Student: The target is the flagellar assembly protein FliW from a Gemmatimonadota bacterium, and the site is a surface made of strands and loops.

Its sequence is: MSAATIPLPLDLTFESHLFGTLTVPRQDIVTFPDGIPGFEEYQRFTLLPTSAAGLYWLQSVQEAALAFLVVECRRIAPSAWPAHPTALAIVTLPAGRGPASANLQAPILIDPVLTTGRQLIAPESAWGTTHAFDLTALVPAA

The starting design, a 79-residue minibinder, is: MGVRVERDFDDPDSYTERSFVPFDGSPSLSEAYREAQEEAQERFEEFLEEHPGRFRAVNTTIMILDDGIEVVYYARRIA

Predicted structure:
């Protein structure tokens, strides 16, 4: 196979201030066509695992400083978003001794076939933007 | 403490509250971060209360910069 006839790279290499230089397969890149509100200039991200199951870093591949901590909604609120069982909520780390909180009103939805993402904002839902949960109660990743 | 004060928003359809905690080698980084986060959250909530029904809180995050941590709260105009 010649690089001149098939120029598309299979992997993407980028910088993360959390993890250093990373290389991920192109299929692991999630594109947000409309961006994430407040951060619309950064449209390409990848999900990186943490030591806790269902807790990920949504790391920008365009800006080393930018990553959102996200948690599967079902792990902290099993009845949330039943039409979107893989929905993710952006986490705010606790200030001091308080709990973490998650924005269950505005989940991130990822289509694994199209590798696209979007943030659904549902102010009419029963869910708030600061849903408290205990980070230490999450199950360790396998 | 190197906490940065709220930035004026420059887009009438959005409001962003930002605070910065520098990496200064002090063992008090976690306390500085907590104070910065609490101050940013308080100012952000005050802004929303001063503009009832006009703005919605949408996102919060941290950015890990070469020289510190930036706490970001973002709201979007809805009316």
């Amino acid at each position: 196979m010649s690089a001149a006839t098939i120029p598309l790279p299979l992997d993407l290499t980028f910088e993360s201030h959390l993890f250093g230089t990373l290389t991920v397969p192109r299929q692991d890149i999630v594109t947000f066509p409309d961006g994430i509100p407040g951060f619309e200039e950064y449209q390409r991200f990848t999900l990186l695992p943490t030591s806790a199951a269902g807790l990920y870093w949504l790391q920008s591949v365009q800006e080393a400083a930018l990553a959102f901590l996200v948690v599967e909604c079902r792990r902290i609120a099993p009845s949330a978003w039943p039409a979107h069982p893989t929905a993710l909520a952006i986490v705010t780390l606790p200030a001091g001794r308080g709990p973490a909180s998650a924005n269950l009103q505005a989940p991130i939805l990822i289509d694994p076939v199209l590798t696209t993402g979007r943030q659904l904002i549902a102010p009419e839902s029963a869910w708030g933007t600061t849903h408290a949960f205990d980070l230490t109660a999450l199950v360790p990743a396998a | 403490m190197g906490v940065r004060v709220e930035r004026d928003f420059d887009d009438p359809d959005s409001y962003t509250e930002r605070s910065f905690v520098p990496f200064d080698g002090s063992p008090s980084l976690s306390e500085a971060y907590r104070e910065a986060q609490e101050e940013a959250q308080e100012r952000f909530e005050e802004f929303l209360e001063e503009h009832p029904g006009r703005f919605r809180a949408v996102n919060t995050t941290i950015m890990i910069l070469d020289d510190g941590i930036e706490v970001v709260y973002y709201a979007r105009r809805i009316a």

Tutor: The binder meets this site with its second and third strands and first helix. Every change is to the binder, and I mark target residues as FliW's. All structures and binding outcomes here are computed, with no measurement to confirm them. Each variant is compared with the parent sequence, the best design up to that point.

Student: How do alanine in place of Leu65 and histidine in place of Arg76 affect the favourability of binding?

Tutor: It is predicted to be about the same, so neither is kept. On the second strand, leucine and alanine alike only graze FliW's His17 and Ala65. On the third, histidine retains arginine's faint contact with FliW's Ile121 and drops one with Pro37, so little is lost.

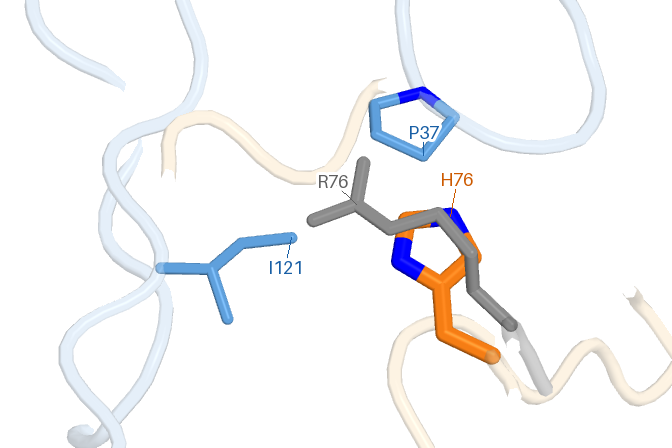
Histidine (new, orange) in place of Arg76 (old, gray), with FliW's Pro37 and Ile121 in blue. Each close-up shows one of several predicted models, with close polar atoms joined by dashes; the text goes by what most predictions agree on, which may be fewer bonds.

Student: Should I expect valine in place of Glu38 and tyrosine in place of Arg76 to leave binding intact, or alter it?

Tutor: Expect it to stay intact. Valine rests on FliW's Ala95 from the first helix, as glutamate does. Tyrosine and the binder's Val58 both settle against FliW's Ile121, without evident benefit.

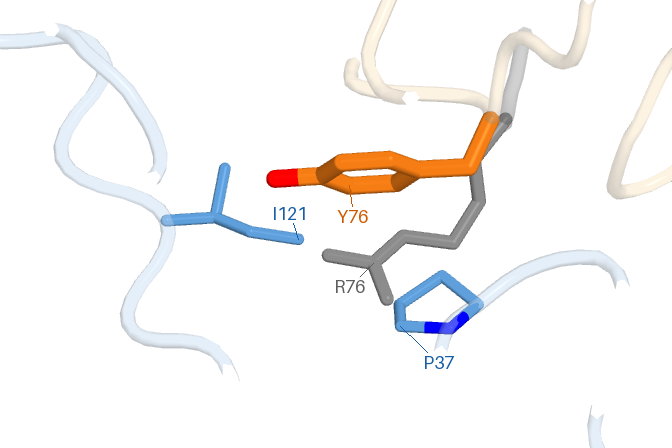
Tyrosine in place of Arg76, with FliW's Pro37 and Ile121.

Student: Do glutamine in place of Ala57 and glutamate in place of Tyr74 hurt binding?

Tutor: Yes, predicted binding suffers, and the variant cannot be placed reliably. Ala57, on the second strand, only brushes FliW's Thr129, while Tyr74, on the third, covers FliW's Pro37 and Gly38. A charge may suit that uncharged patch poorly, but either change could be responsible.

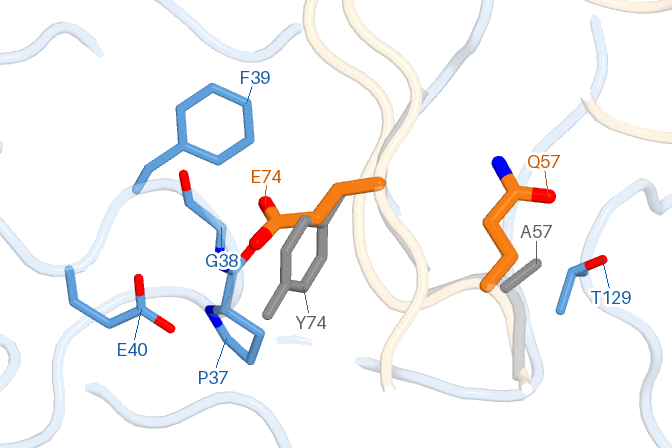
Glutamine in place of Ala57 and glutamate in place of Tyr74, laid onto the parent's pose, with FliW's Pro37, Gly38, Phe39, Glu40 and Thr129.

Student: How does glutamate in place of Leu65 look for binding?

Tutor: Unremarkable, with predicted binding about the same. Leucine makes only glancing contacts, and glutamate comes near FliW's Glu63 with no apparent penalty for the like charges.

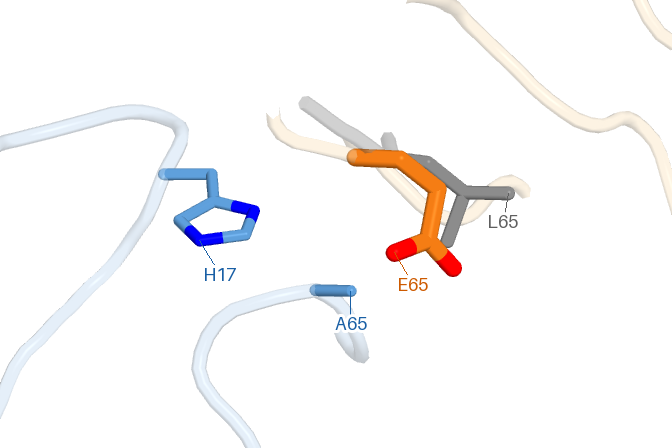
Glutamate in place of Leu65, with FliW's His17 and Ala65.

Student: Describe how the variant with alanine in place of Ile64 and aspartate in place of Leu65 binds.

Tutor: It is predicted to bind more weakly than the parent sequence. Ile64 lies against FliW's His17 and Leu18, and its backbone hydrogen-bonds to FliW's His17 and Ala65. The variant has no dependable pose. Both new residues favour strands less, which might loosen that pairing.

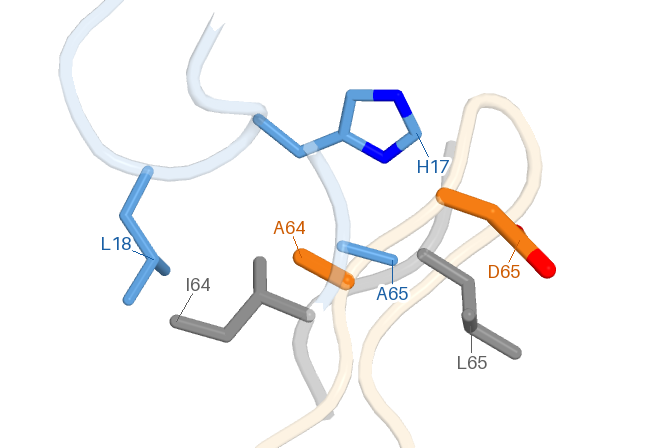
Alanine in place of Ile64 and aspartate in place of Leu65, with FliW's His17, Leu18 and Ala65.

Student: What happens to the favourability of binding with glutamate in place of Arg34 and glutamine in place of Tyr74?

Tutor: It goes down in the prediction, and the new contacts are uncertain. The first helix loses the arginine resting on FliW's Ala95, and the third strand loses the ring over FliW's Pro37 and Gly38. This variant alone cannot separate the two.

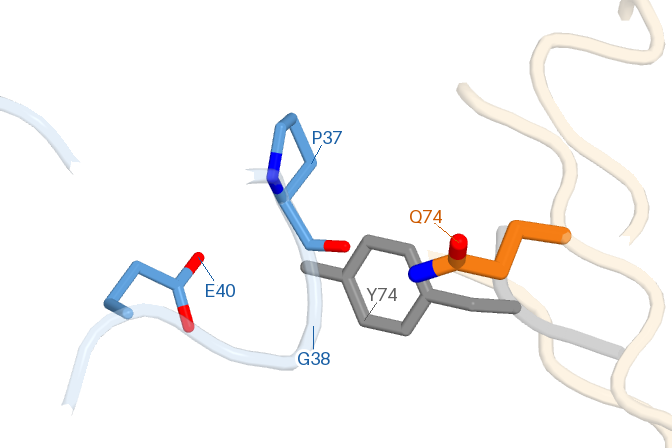
Glutamine in place of Tyr74, with FliW's Pro37, Gly38 and Glu40.

Student: Should threonine in place of Ile64 preserve binding, or alter it?

Tutor: It is expected to preserve it. Threonine loses the packing against FliW's Leu18 but keeps that against His17, along with both backbone hydrogen bonds. The Leu18 contact seems dispensable.

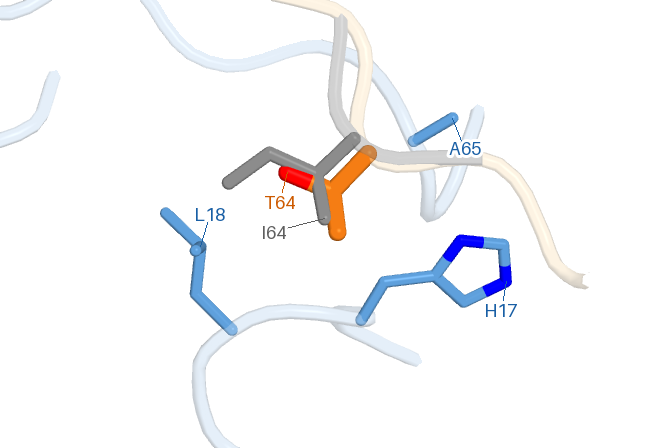
Threonine in place of Ile64, with FliW's His17, Leu18 and Ala65.

Student: Does glutamate in place of Arg34 hurt binding on its own?

Tutor: No, it is predicted to help, and this becomes the parent sequence. Where arginine presses on FliW's Ala95, glutamate only skims Pro94, Ala95 and Gly96. The binder's Arg76 gains packing against FliW's Pro37, while the binder's Gln37 loses a hydrogen bond to FliW's Leu93. These contacts don't explain the gain, but the result points to glutamine at 74 as the earlier pair's problem.

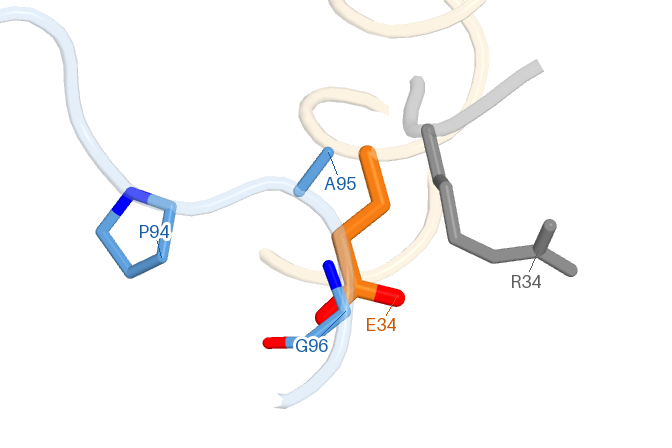
Glutamate in place of Arg34, with FliW's Pro94, Ala95 and Gly96.

Student: How does lysine in place of Arg76 look?

Tutor: Unremarkable: modelled binding holds steady, and arginine stays. Lysine keeps the charge but trades packing against FliW's Pro37 for a light touch on Ile121. Contacts gained along the binder's second strand bring no net advantage.

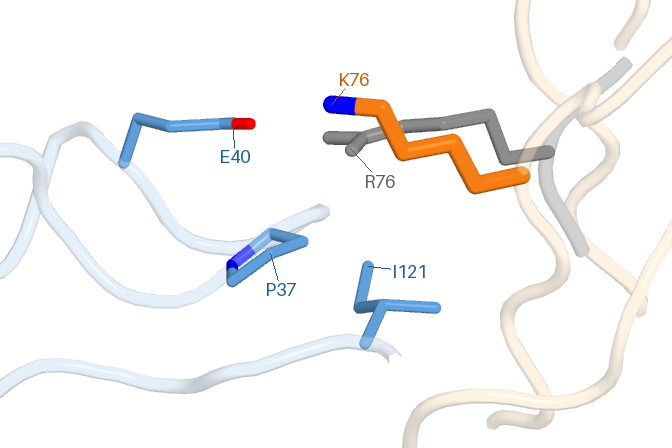
Lysine in place of Arg76, with FliW's Pro37, Glu40 and Ile121.

Student: Describe binding with leucine in place of Tyr33 and arginine in place of Glu34.

Tutor: It is computed to be weaker than the parent's, with no trustworthy pose. Tyr33, on the first helix, packs against FliW's Leu93 and hydrogen-bonds to its backbone, a bond leucine's side chain cannot make. But arginine also undoes a helpful change, so leucine's share is unknown.

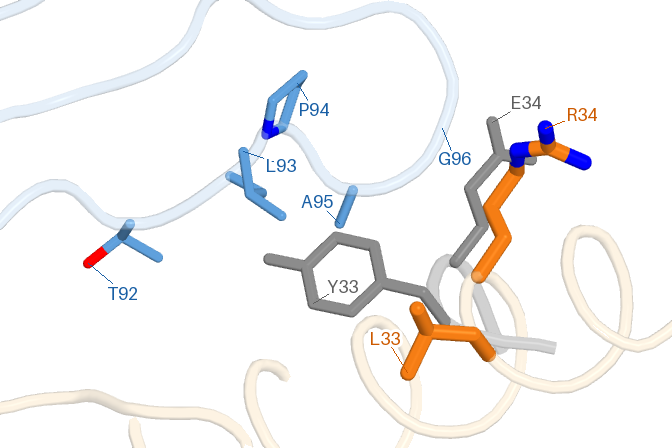
Leucine in place of Tyr33 and arginine in place of Glu34, with FliW's Thr92 through Gly96.

Student: How is the favourability of binding affected by valine in place of Ile62 and proline in place of Tyr74?

Tutor: It is predicted to fall sharply, and no reliable complex emerges. Ile62, on the second strand, scarcely reaches FliW's Ala65, Ala67 and Leu93. Proline removes the aromatic ring over FliW's Pro37 and Gly38 and lacks a backbone amide hydrogen, so it may disrupt the third strand, though its effect is not isolated.

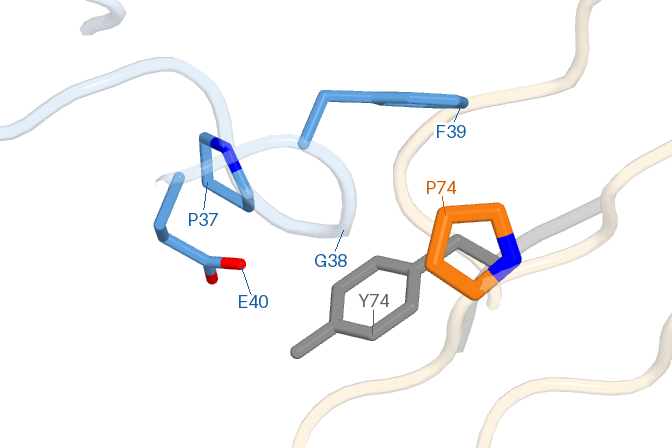
Proline in place of Tyr74, with FliW's Pro37 through Glu40.

Student: Should I expect valine in place of Thr61 to leave binding intact, or change it?

Tutor: Expect a change for the better, and it is carried forward. Threonine, on the second strand, sits against FliW's Phe39 and Phe68 and hydrogen-bonds to the backbone of Ala67. Valine swaps the hydroxyl for a methyl, losing that bond but adding FliW's Leu66 to its packing. This hydrophobic patch probably prefers a wholly nonpolar partner. The binder's Gln37 and Ala57 also gain hydrogen bonds, to FliW's Leu93 and Asn103 respectively.

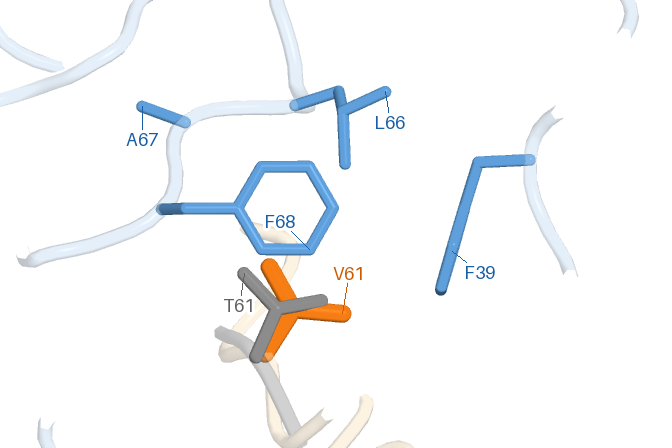
Valine in place of Thr61, with FliW's Phe39, Leu66, Ala67 and Phe68.

Student: Does methionine in place of Gln41 hurt binding?

Tutor: Yes, in the prediction it does. Neither residue at this first-helix position contacts FliW steadily. The binder's Glu34 loses packing against FliW's Ala95 and Gly96, while the binder's Arg56 gains it against FliW's Gln105. The helix may shift, but the cause is unclear.

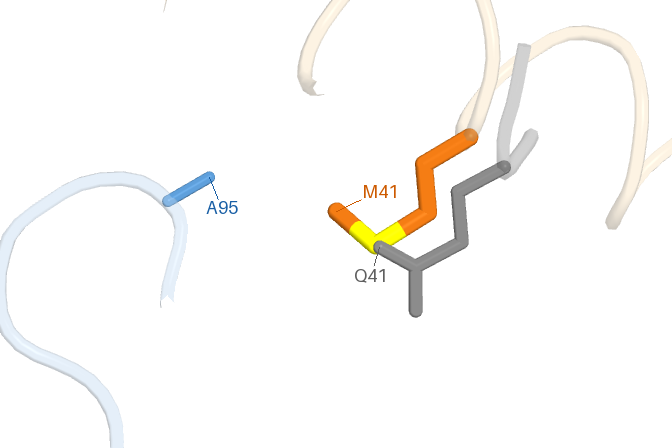
Methionine in place of Gln41, with FliW's Ala95.

Student: How do valine in place of Ile64 and arginine in place of Tyr73 look?

Tutor: Very poor: predicted binding deteriorates greatly, and the pose is unresolved. Valine shortens the side chain facing FliW's His17 and Leu18, but similarly shaped threonine is tolerated there, so suspicion falls on arginine. Tyr73, on the third strand, hardly meets FliW's Thr92 and may instead support the binder's fold.

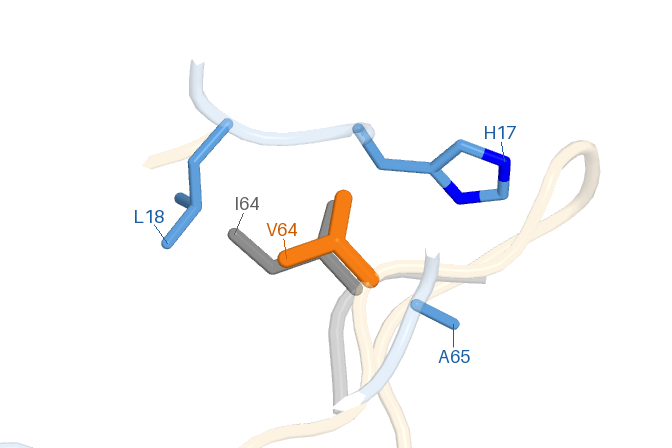
Valine in place of Ile64, with FliW's His17, Leu18 and Ala65.

Student: Describe how the variant with serine in place of Glu38 and valine in place of Tyr74 binds.

Tutor: It is modelled as binding more tightly than the parent sequence, and both changes are kept. Serine gives up contact with FliW's Ala95, which the binder's Tyr33 picks up. Valine still covers FliW's Pro37 and Gly38, and being nonpolar and strand-favouring may set it apart from glutamate, glutamine and proline. The binder's Glu34 and Ile64 lose some packing, however, and neither change can take sole credit.

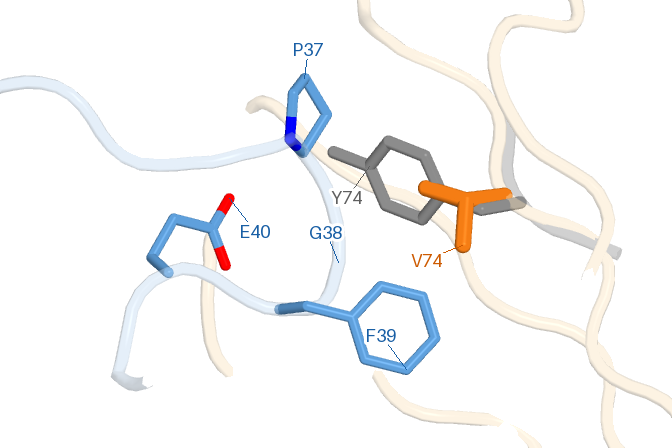
Valine in place of Tyr74, with FliW's Pro37 through Glu40.

Student: In this parent sequence, how does lysine in place of Arg76 affect the favourability of binding?

Tutor: It is essentially unaffected in the prediction, so arginine remains. Arginine lies against FliW's Ile121, and lysine reaches Pro37 as well. Extra packing here again seems to count for little.

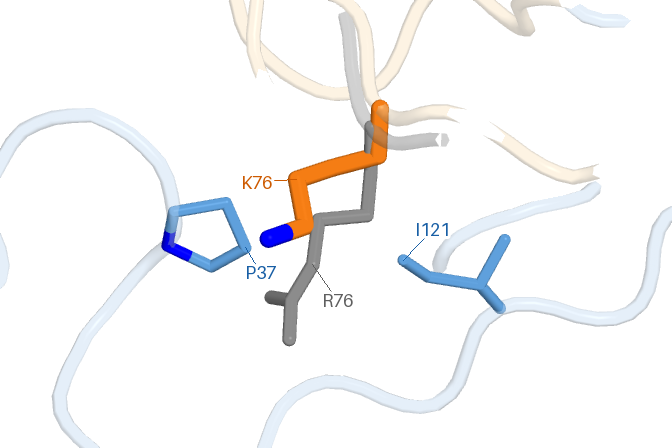
Lysine in place of Arg76, with FliW's Pro37 and Ile121.

Student: Should threonine in place of Ser14 and valine in place of Ile62 leave binding intact, or alter it?

Tutor: They are predicted to improve it, and both enter the parent sequence. On the first strand, threonine grazes FliW's Glu40 as well as Gly38, which serine already brushes. Valine loses packing against FliW's Leu93 and only skims Ala65 and Ala67, and the binder's Val58 loses a backbone hydrogen bond to FliW's Asn103. The contacts leave the gain unexplained, but it strengthens the case against proline in the earlier pairing with Val62.

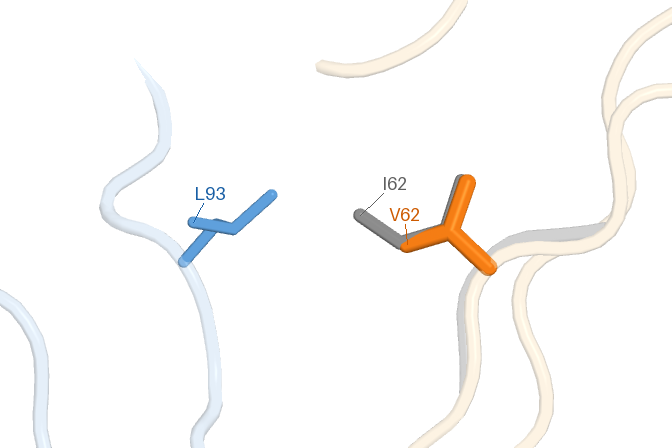
Valine in place of Ile62, with FliW's Leu93.

Student: Do isoleucine in place of Arg56 and lysine in place of Arg76 hurt binding?

Tutor: No, predicted binding is essentially unchanged, and neither is adopted. On the second strand, isoleucine forfeits hydrogen bonds to FliW's Gln105 and Pro123, but packs against both, plus Ile121 and Thr129, which may compensate. Lysine meets FliW's Pro37 and Ile121 as arginine does.

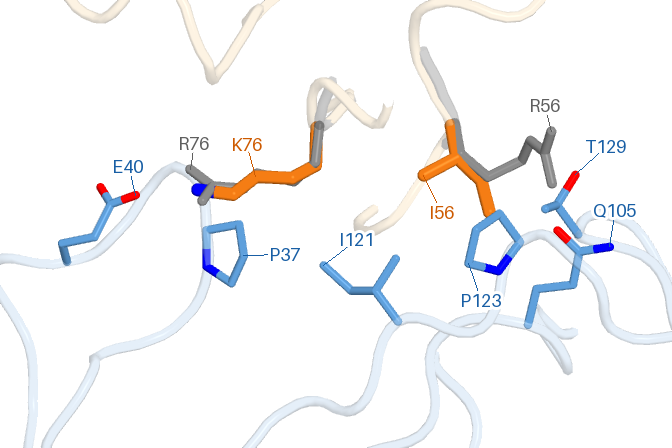
Isoleucine in place of Arg56 and lysine in place of Arg76, with FliW's Pro37, Glu40, Gln105, Ile121, Pro123 and Thr129.

Student: How does alanine in place of Met63 look?

Tutor: Very poor, with a large drop in predicted binding. Methionine reaches from the second strand to FliW's Ala65, and without it the binder has no credible placement. Alanine is probably too small to supply that nonpolar packing, and may also weaken the strand.

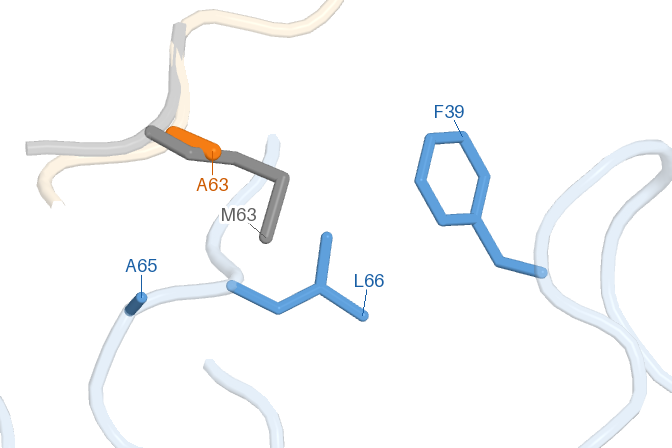
Alanine in place of Met63, with FliW's Phe39, Ala65 and Leu66.

Student: Which design comes out best overall?

Tutor: The one carrying Thr14, Glu34, Ser38, Val61, Val62 and Val74. Its predicted binding is far better than the starting design's, and its interface is modelled with confidence.

Its sequence is: MGVRVERDFDDPDTYTERSFVPFDGSPSLSEAYEEAQSEAQERFEEFLEEHPGRFRAVNTVVMILDDGIEVVYVARRIA

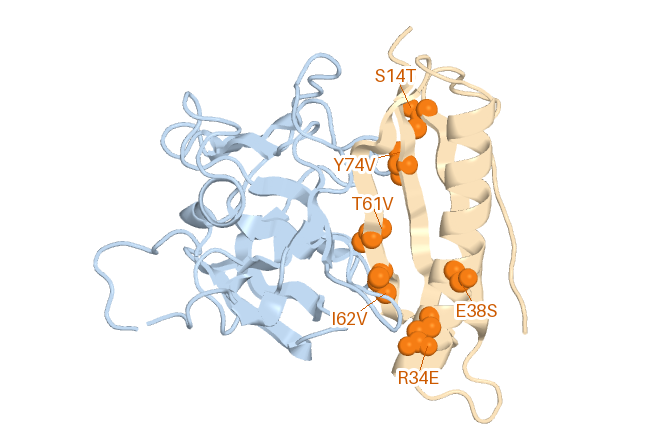
The whole final complex, with FliW in pale blue, the binder in pale orange and side chains that differ from the start as orange spheres.

Student: What does this target want from a binder?

Tutor: The predictions favour a second strand that combines hydrogen bonds with nonpolar packing. The backbones of the binder's Ala57, Val58 and Ile64 bond to FliW's Asn103, Gln119 and His17 respectively, while the binder's polar Asn59 and Thr60 bond to FliW's Gln119 and Thr92. Single changes support valine at 61, against FliW's Phe39, Leu66 and Phe68, and the long methionine at 63.

On either side, they favour valine or tyrosine at 74, over FliW's Pro37 and Gly38, and a helix presenting Tyr33 and Glu34 to FliW's loop from Leu93 to Gly96. Binder positions 56, 65 and 76 tolerate some variety.

They argue against alanine at 63, methionine at 41 and a return to arginine at 34. Less directly, from paired changes, they warn against glutamate, glutamine or proline at 74, arginine at 73, and alanine at 64 together with aspartate at 65.